The target was a bacterial addiction module antidote protein of the HigA family.

Target sequence: MNNPAHAGELVSEWLDGLKEEGQAITITELAERIQVTRPLLSRIINGKAPVTADVALRLHDALGISADLLMRVQSKYSLWMESQKQRPQIQPFFVNC

Starting minibinder sequence: MKALQLRIELRILKHFKKYGRNWSIVKFFGEELLGENIDEEVDEEFIDELKKFIEEKIKELEQ

Backbone model:
């Protein structure tokens, strides 16, 4: 079973780690700092909205988490979730090479 | 704040429960810390060695 994590889970784990290191940041504070609405950030963290490149860069600037990591995790999740749906049959142009 | 980031990364590696869910994260941390692409399959042995490497780096930074 290859069910990759949503990038929002990584953000949540990063915030938990900061809290354990004495640097707690609330969702409200983070949303204000990165200039997005709290509902959007909450949806991202709960896996209900994707981390976009724009948001990934904002999170990097605020928290130091790698934007590249966020995008890699989000892409893997999105491809996995889409692959679990009923998909059209696409005939390849080339077989085995 | 480099040691802080490494402590957070170590915590993430310890607390993610499924390799499939953690694959991209584990590989990314390994590539960033080791400075090279990782072409091999990630397994528990790799994760354990990565954790040890991170622990050693934290120790060096906090001396």
């Amino acid at each position: 079973m290859n069910n990759p994590a949503h990038a929002g889970e990584l953000v949540s784990e990063w915030l938990d780690g900061l809290k354990e290191e004495g640097q707690a940041i609330t969702i409200t504070e983070l949303a204000e700092r990165i200039q997005v609405t709290r509902p959007l950030l909450s949806r991202i963290i709960n896996g209900k909205a994707p981390v976009t490149a724009d948001v990934a860069l904002r999170l990097h600037d605020a928290l130091g988490i790698s934007a590249d990591l966020l995008m890699r995790v989000q892409s893997k999740y999105s491809l996995w979730m889409e692959s679990q749906k009923q998909r059209p049959q696409i005939q390849p142009f080339f077989v085995n090479c | 704040m480099k040691a802080l980031q490494l402590r957070i990364e170590l915590r993430i590696l310890k607390h993610f429960k499924k390799y499939g869910r953690n694959w991209s994260i584990v590989k990314f941390f390994g590539e960033e810390l080791l400075g090279e692409n990782i072409d091999e399959e990630v397994d528990e042995e790799f994760i354990d060695e990565l954790k040890k490497f991170i622990e050693e780096k934290i120790k060096e930074l906090e001396q």

All structures here were predicted, and every binding outcome was computed from those models rather than measured.

The first trial was Arg11Phe, in the binder's first helix. Arg11 had formed salt bridges with target Glu13 and Glu20, hydrogen-bonded to the Glu13 backbone, and rested against Asp16, Gly17 and Glu20. The sequence containing Arg11Phe was predicted to bind more tightly, and it became the baseline. Phe11 kept the packing but gave up the polar contacts, and binder Leu4 lost touch with target Leu18. A glycine leaves a shallow spot on a helix, and covering target Gly17 with a flat ring was probably worth more than the salt bridges.

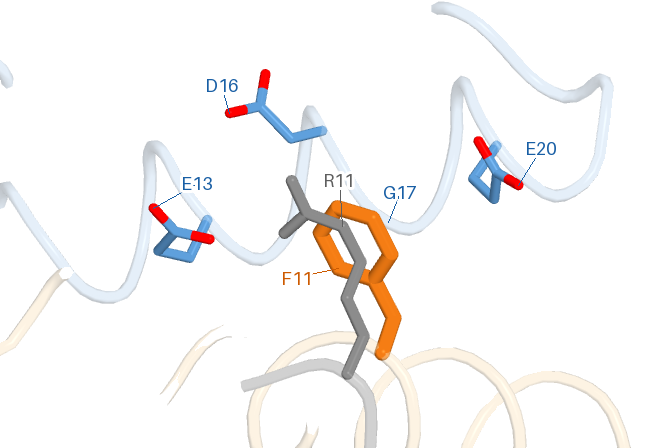
Arg11Phe beside target Glu13, Asp16, Gly17 and Glu20, with the old side chain in gray, the new one in orange and target residues in blue. The close-ups each come from a single predicted structure, whose polar contacts are dashed; the text follows the consensus of the predictions, so the two can differ.

Next came His15Lys+Phe28Ala. His15, in the first helix, had no lasting target contact, while Phe28, in the second, lay against target Arg72, Val73 and Lys76. With this pair, the binder gripped the target better in the prediction, and both substitutions were kept. Lys15 formed salt bridges with target Glu13 and Asp16, whereas Ala28 only grazed Leu69, Arg72 and Val73. The new charge pairing is the likelier explanation, but neither substitution was tested alone.

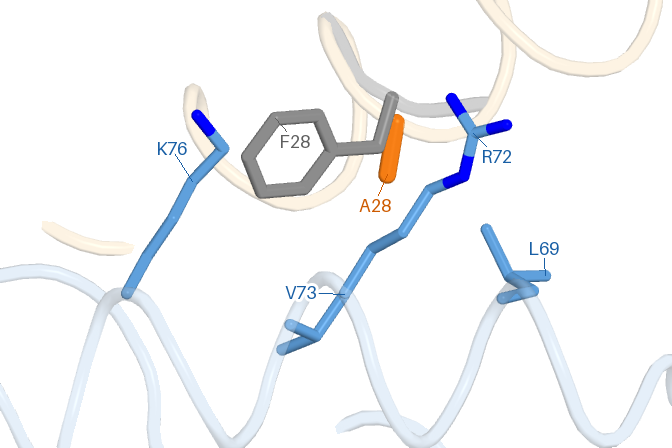
Phe28Ala with target Leu69, Arg72, Val73 and Lys76.

Phe16Leu+Ser24Asn changed a loop residue with no stable target contact and a second-helix serine that touched target Pro4 and hydrogen-bonded to the Ala5 backbone. This variant's affinity was estimated to be higher than the baseline's, so it was carried forward. Leu16 found no partner either, but Asn24 kept the serine's contacts, reached target Lys76 and added a hydrogen bond to the Val73 backbone. Binder Arg21 lost its packing against target Ala5. The longer amide may have helped by bridging two stretches of the target, though a contribution from Leu16 cannot be excluded.

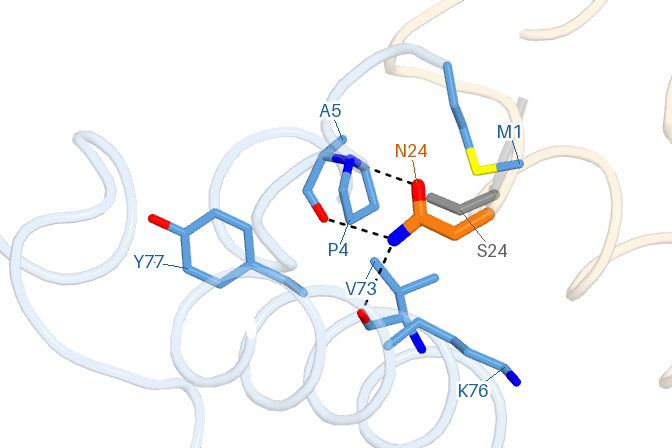
Ser24Asn among target residues including Pro4, Ala5, Val73 and Lys76.

Arg21Ile replaced a loop arginine that had a backbone-to-backbone hydrogen bond with target Ala5 and a salt bridge with target Glu9. Carrying it, the design was predicted to be a weaker binder than the baseline, which stayed in place. Ile21 held no steady contact, and binder Trp23 lost its hydrogen bond to the target Asn2 backbone, although binder Asn22 now touched target Ala5. Isoleucine cannot pair with an acid, and its branching near the backbone may also have shifted the loop.

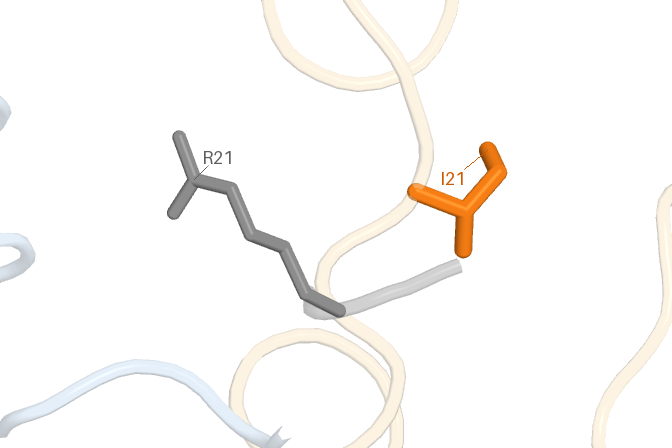
Arg21Ile, with the old binder laid onto the new pose and no target residue near enough to draw.

Ile12Phe altered a first-helix residue that sat against target Glu13 and Trp14. The binder bearing it was modelled as sticking far worse than the baseline, and it was dropped. Phe12 still touched Glu13 but no longer Trp14, which suggests that a rigid ring could not settle where the compact isoleucine had fitted.

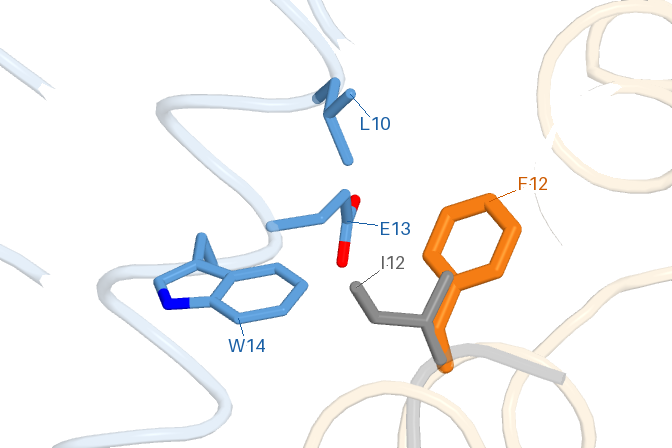
Ile12Phe with target Leu10, Glu13 and Trp14.

The following trial was Ile8Leu+Phe11Leu. In the first helix, Ile8 had nestled against target Trp14, Gly17 and Leu18, and Phe11 had covered Asp16, Gly17 and Glu20. The sequence containing both was predicted to bind far more loosely and was set aside. Leu8 kept the same partners, but Leu11 merely brushed target Gly17, Glu20 and Glu21, and binder Arg7 came away from target Glu21. Losing the ring's broad face is a plausible cause, although the altered shape at position 8 could also have mattered.

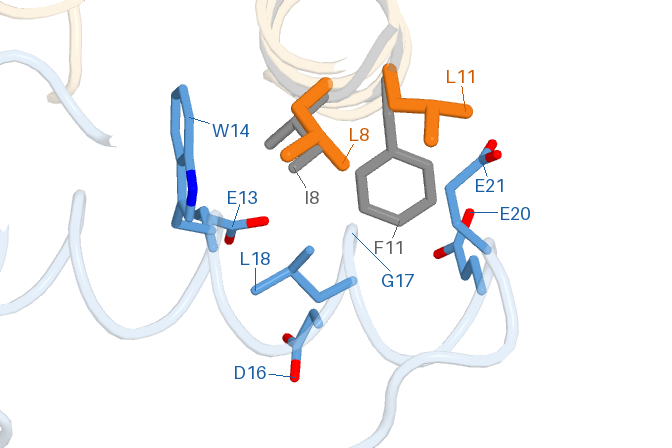
Ile8Leu+Phe11Leu with target residues including Trp14, Asp16, Gly17, Leu18, Glu20 and Glu21.

Gln5His+Asn24Arg involved the first and second helices. Gln5 had touched target Trp14 and Gly64, and Asn24 had linked the backbones of target Ala5 and Val73 while contacting Pro4 and Lys76. With these substitutions, the binder's computed grip was far worse, and the baseline stood. His5 stayed on Trp14 and hydrogen-bonded to the Gly64 backbone. Arg24 bonded to the target Asn3 backbone and touched Pro4 and Ala5, but let go of Val73 and Lys76. Binder Trp23 lost target Asn2 and Pro4, and binder Ile25 lost Val73, while binder Phe29 gained target Trp14. The losses clustered around position 24, hinting that arginine was too long there, though its effect was not isolated.

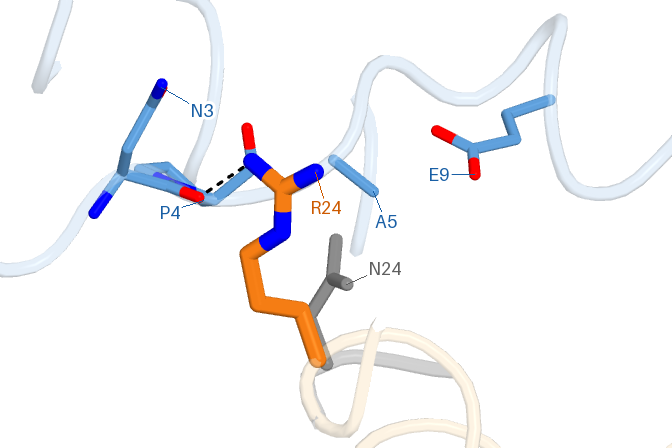
Asn24Arg with target Asn3, Pro4, Ala5 and Glu9, the old binder laid onto the new pose.

Gln5Ser+Ile8Val shortened two neighbours of target Trp14, of which Gln5 also touched target Gly64 and Ile8 also touched Gly17 and Leu18. The variant's estimated affinity was far below the baseline's, and it was not kept. Ser5 had no lasting contact, and Val8 reached only Trp14. Both side chains were apparently too short to cover this patch as before.

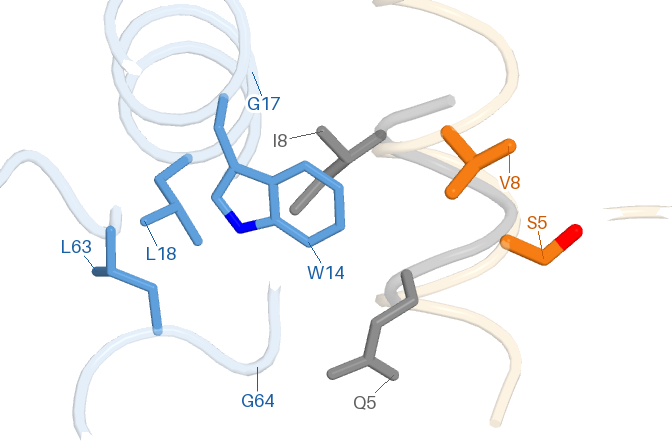
Gln5Ser+Ile8Val with target Trp14, Gly17, Leu18, Leu63 and Gly64.

Ile12Tyr returned to the isoleucine lying against target Glu13 and Trp14. Carrying it, the design was expected to be a weaker binder than the baseline, so Ile12 stayed. Like phenylalanine, tyrosine kept Glu13 and lost Trp14, again suggesting a poor fit for a ring. The contacts do not explain why the penalty was smaller.

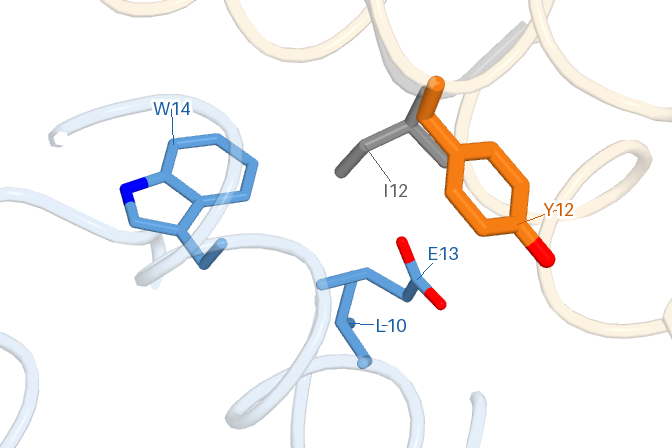
Ile12Tyr with target Leu10, Glu13 and Trp14.

Gly20Tyr+Asn24Phe replaced a loop glycine that skimmed target Asn2 and the asparagine bridging target Ala5 and Val73. The binder bearing the pair stuck far worse in the prediction and was discarded. Tyr20 found no stable partner, and Phe24 touched only target Lys76. Binder Trp23 again lost target Asn2 and Pro4, and binder Ile25 lost Ala5. Phenylalanine cannot supply the amide's hydrogen bonds, and removing the glycine may also have strained the loop.

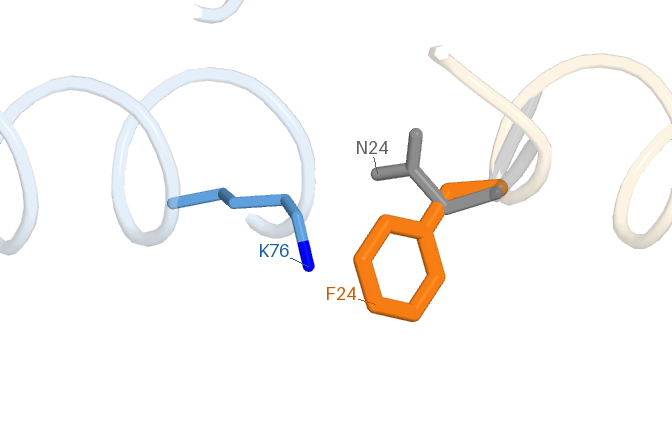
Asn24Phe with target Lys76, the old binder laid onto the new pose.

Then came Ile8Ala+Ala28Leu. Ile8 had covered target Trp14, Gly17 and Leu18, while Ala28 had only faint contact with target Leu69, Arg72 and Val73. This sequence was predicted to bind far more loosely, and the baseline was retained. The binder could not be placed reliably on the target, so there were no new contacts to interpret. Losing the bulk of Ile8 is a reasonable suspect, but Leu28 may share the blame.

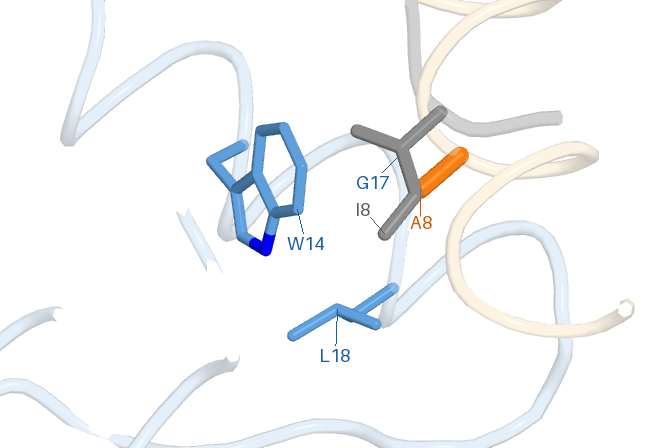
Ile8Ala with target Trp14, Gly17 and Leu18.

Glu31Lys+Asn37Asp changed two partners of target Arg72: Glu31 had made a salt bridge to it from the second helix, and Asn37 a hydrogen bond from a loop. With both changes, the binder's modelled grip was about the same, and neither was adopted. Lys31 lay against Arg72 despite their like charges, and Asp37 had no steady contact. Binder Arg21 lost its salt bridge to target Glu9 and binder Phe29 lost target Leu10, while binder Asn22 gained target Ala5. The polar links to Arg72 seemingly contributed little, perhaps because water competes for them.

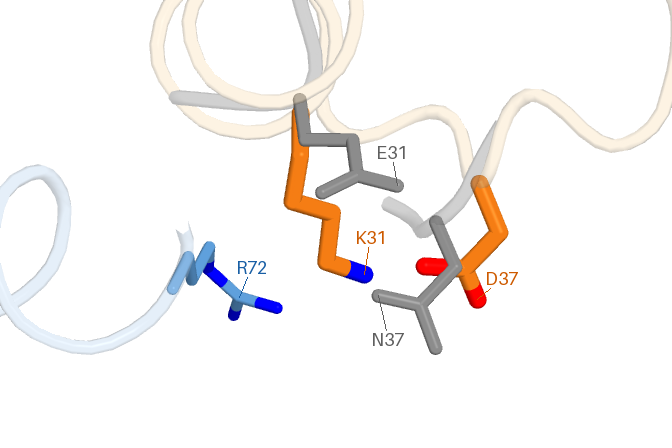
Glu31Lys+Asn37Asp with target Arg72.

Glu9Met replaced the binder's own Glu9, a first-helix residue resting on target Trp14. The variant's affinity was estimated to be higher, and it became the baseline. Met9 rested on the same tryptophan, and binder Glu32 now sat near the like-charged target Asp68. A flexible, nonpolar side chain probably suited the indole ring better than a carboxylate, which is costly to shield from water.

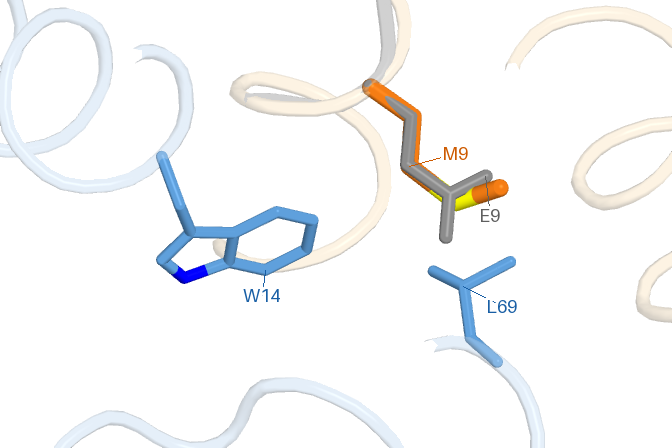
Glu9Met with target Trp14 and Leu69.

Phe46Leu lay in the binder's third helix, where Phe46 had no regular contact with the target. Carrying it, the design was predicted to bind much like the baseline, which was left as it was. Leu46 also stayed off the interface, and the fold presumably tolerated the smaller side chain.

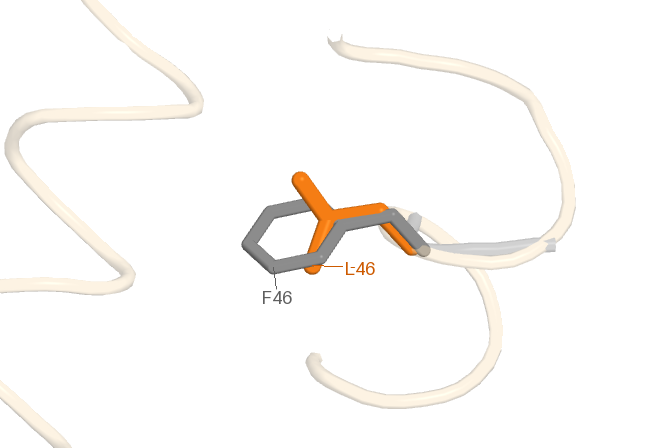
Phe46Leu, with no target residue near enough to draw.

Lys18His+Lys52Ala removed lysines from a binder loop and the third helix, neither in lasting contact with the target. The binder bearing these was computed to stick about as well as the baseline, and they were not taken forward. The replacements did not engage the target either, which likely explains the result.

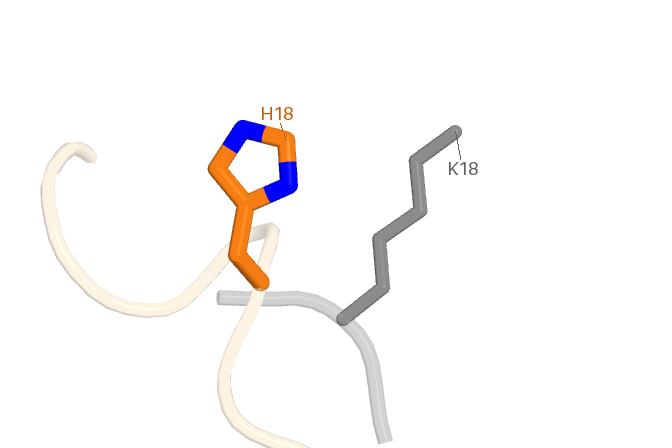
Lys18His, with no target residue near enough to draw.

Asn22Lys changed a loop residue that only just reached target Ala5. The sequence containing it was predicted to bind with essentially unchanged tightness, so Asn22 remained. Lys22 lay against target Ala5 and Glu9 and formed salt bridges with Glu9 and Glu13. Those acids already had partners in binder Arg21 and Lys15, so another positive charge may have had little to add.

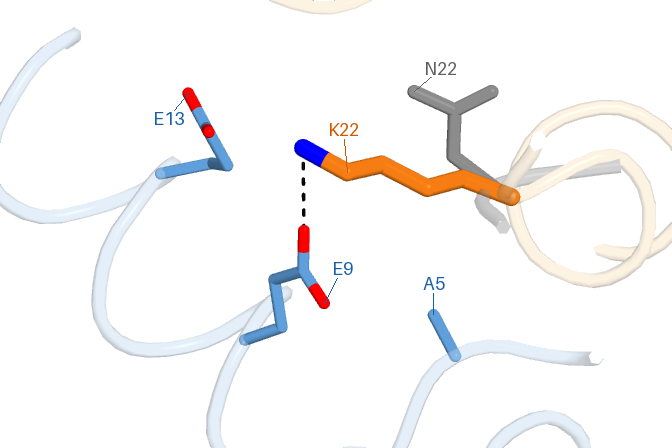
Asn22Lys with target Ala5, Glu9 and Glu13.

The best design overall carried Glu9Met+Arg11Phe+His15Lys+Phe16Leu+Ser24Asn+Phe28Ala. It was predicted to bind far better than the starting minibinder, with a confidently modelled interface.

Final sequence: MKALQLRIMLFILKKLKKYGRNWNIVKAFGEELLGENIDEEVDEEFIDELKKFIEEKIKELEQ

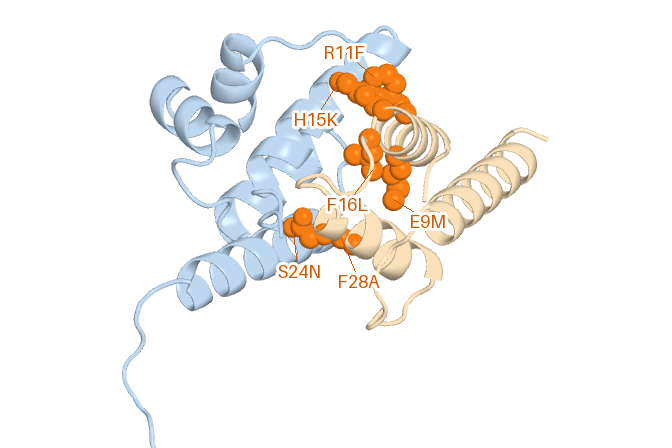
The whole final complex, with the target in pale blue, the binder in pale orange and side chains that differ from the start as orange spheres.

For this target, the predictions favored a closely fitted, largely nonpolar face on the binder's first helix: Ile8, Met9 and Ile12 around target Trp14, Gln5 reaching target Gly64, and the Phe11 ring over target Gly17. They also favored designs with a small amide at binder position 24 linking the backbones of target Ala5 and Val73, and with positive side chains at 15 and 21 facing target Glu13, Asp16 and Glu9. Binder Ile25 and Phe29 added nonpolar packing around target Leu10, Leu69 and Val73, but were never varied.

The changes to avoid, by the same predictions, were aromatic rings at binder position 12 and isoleucine at 21. Bulky residues at 24, shorter ones at 5 and 8, and leucine at 8 and 11 also looked unfavorable, though that evidence came only from paired substitutions. Extra salt bridges from position 22 and the substitutions at 18, 46 and 52 brought no computed gain.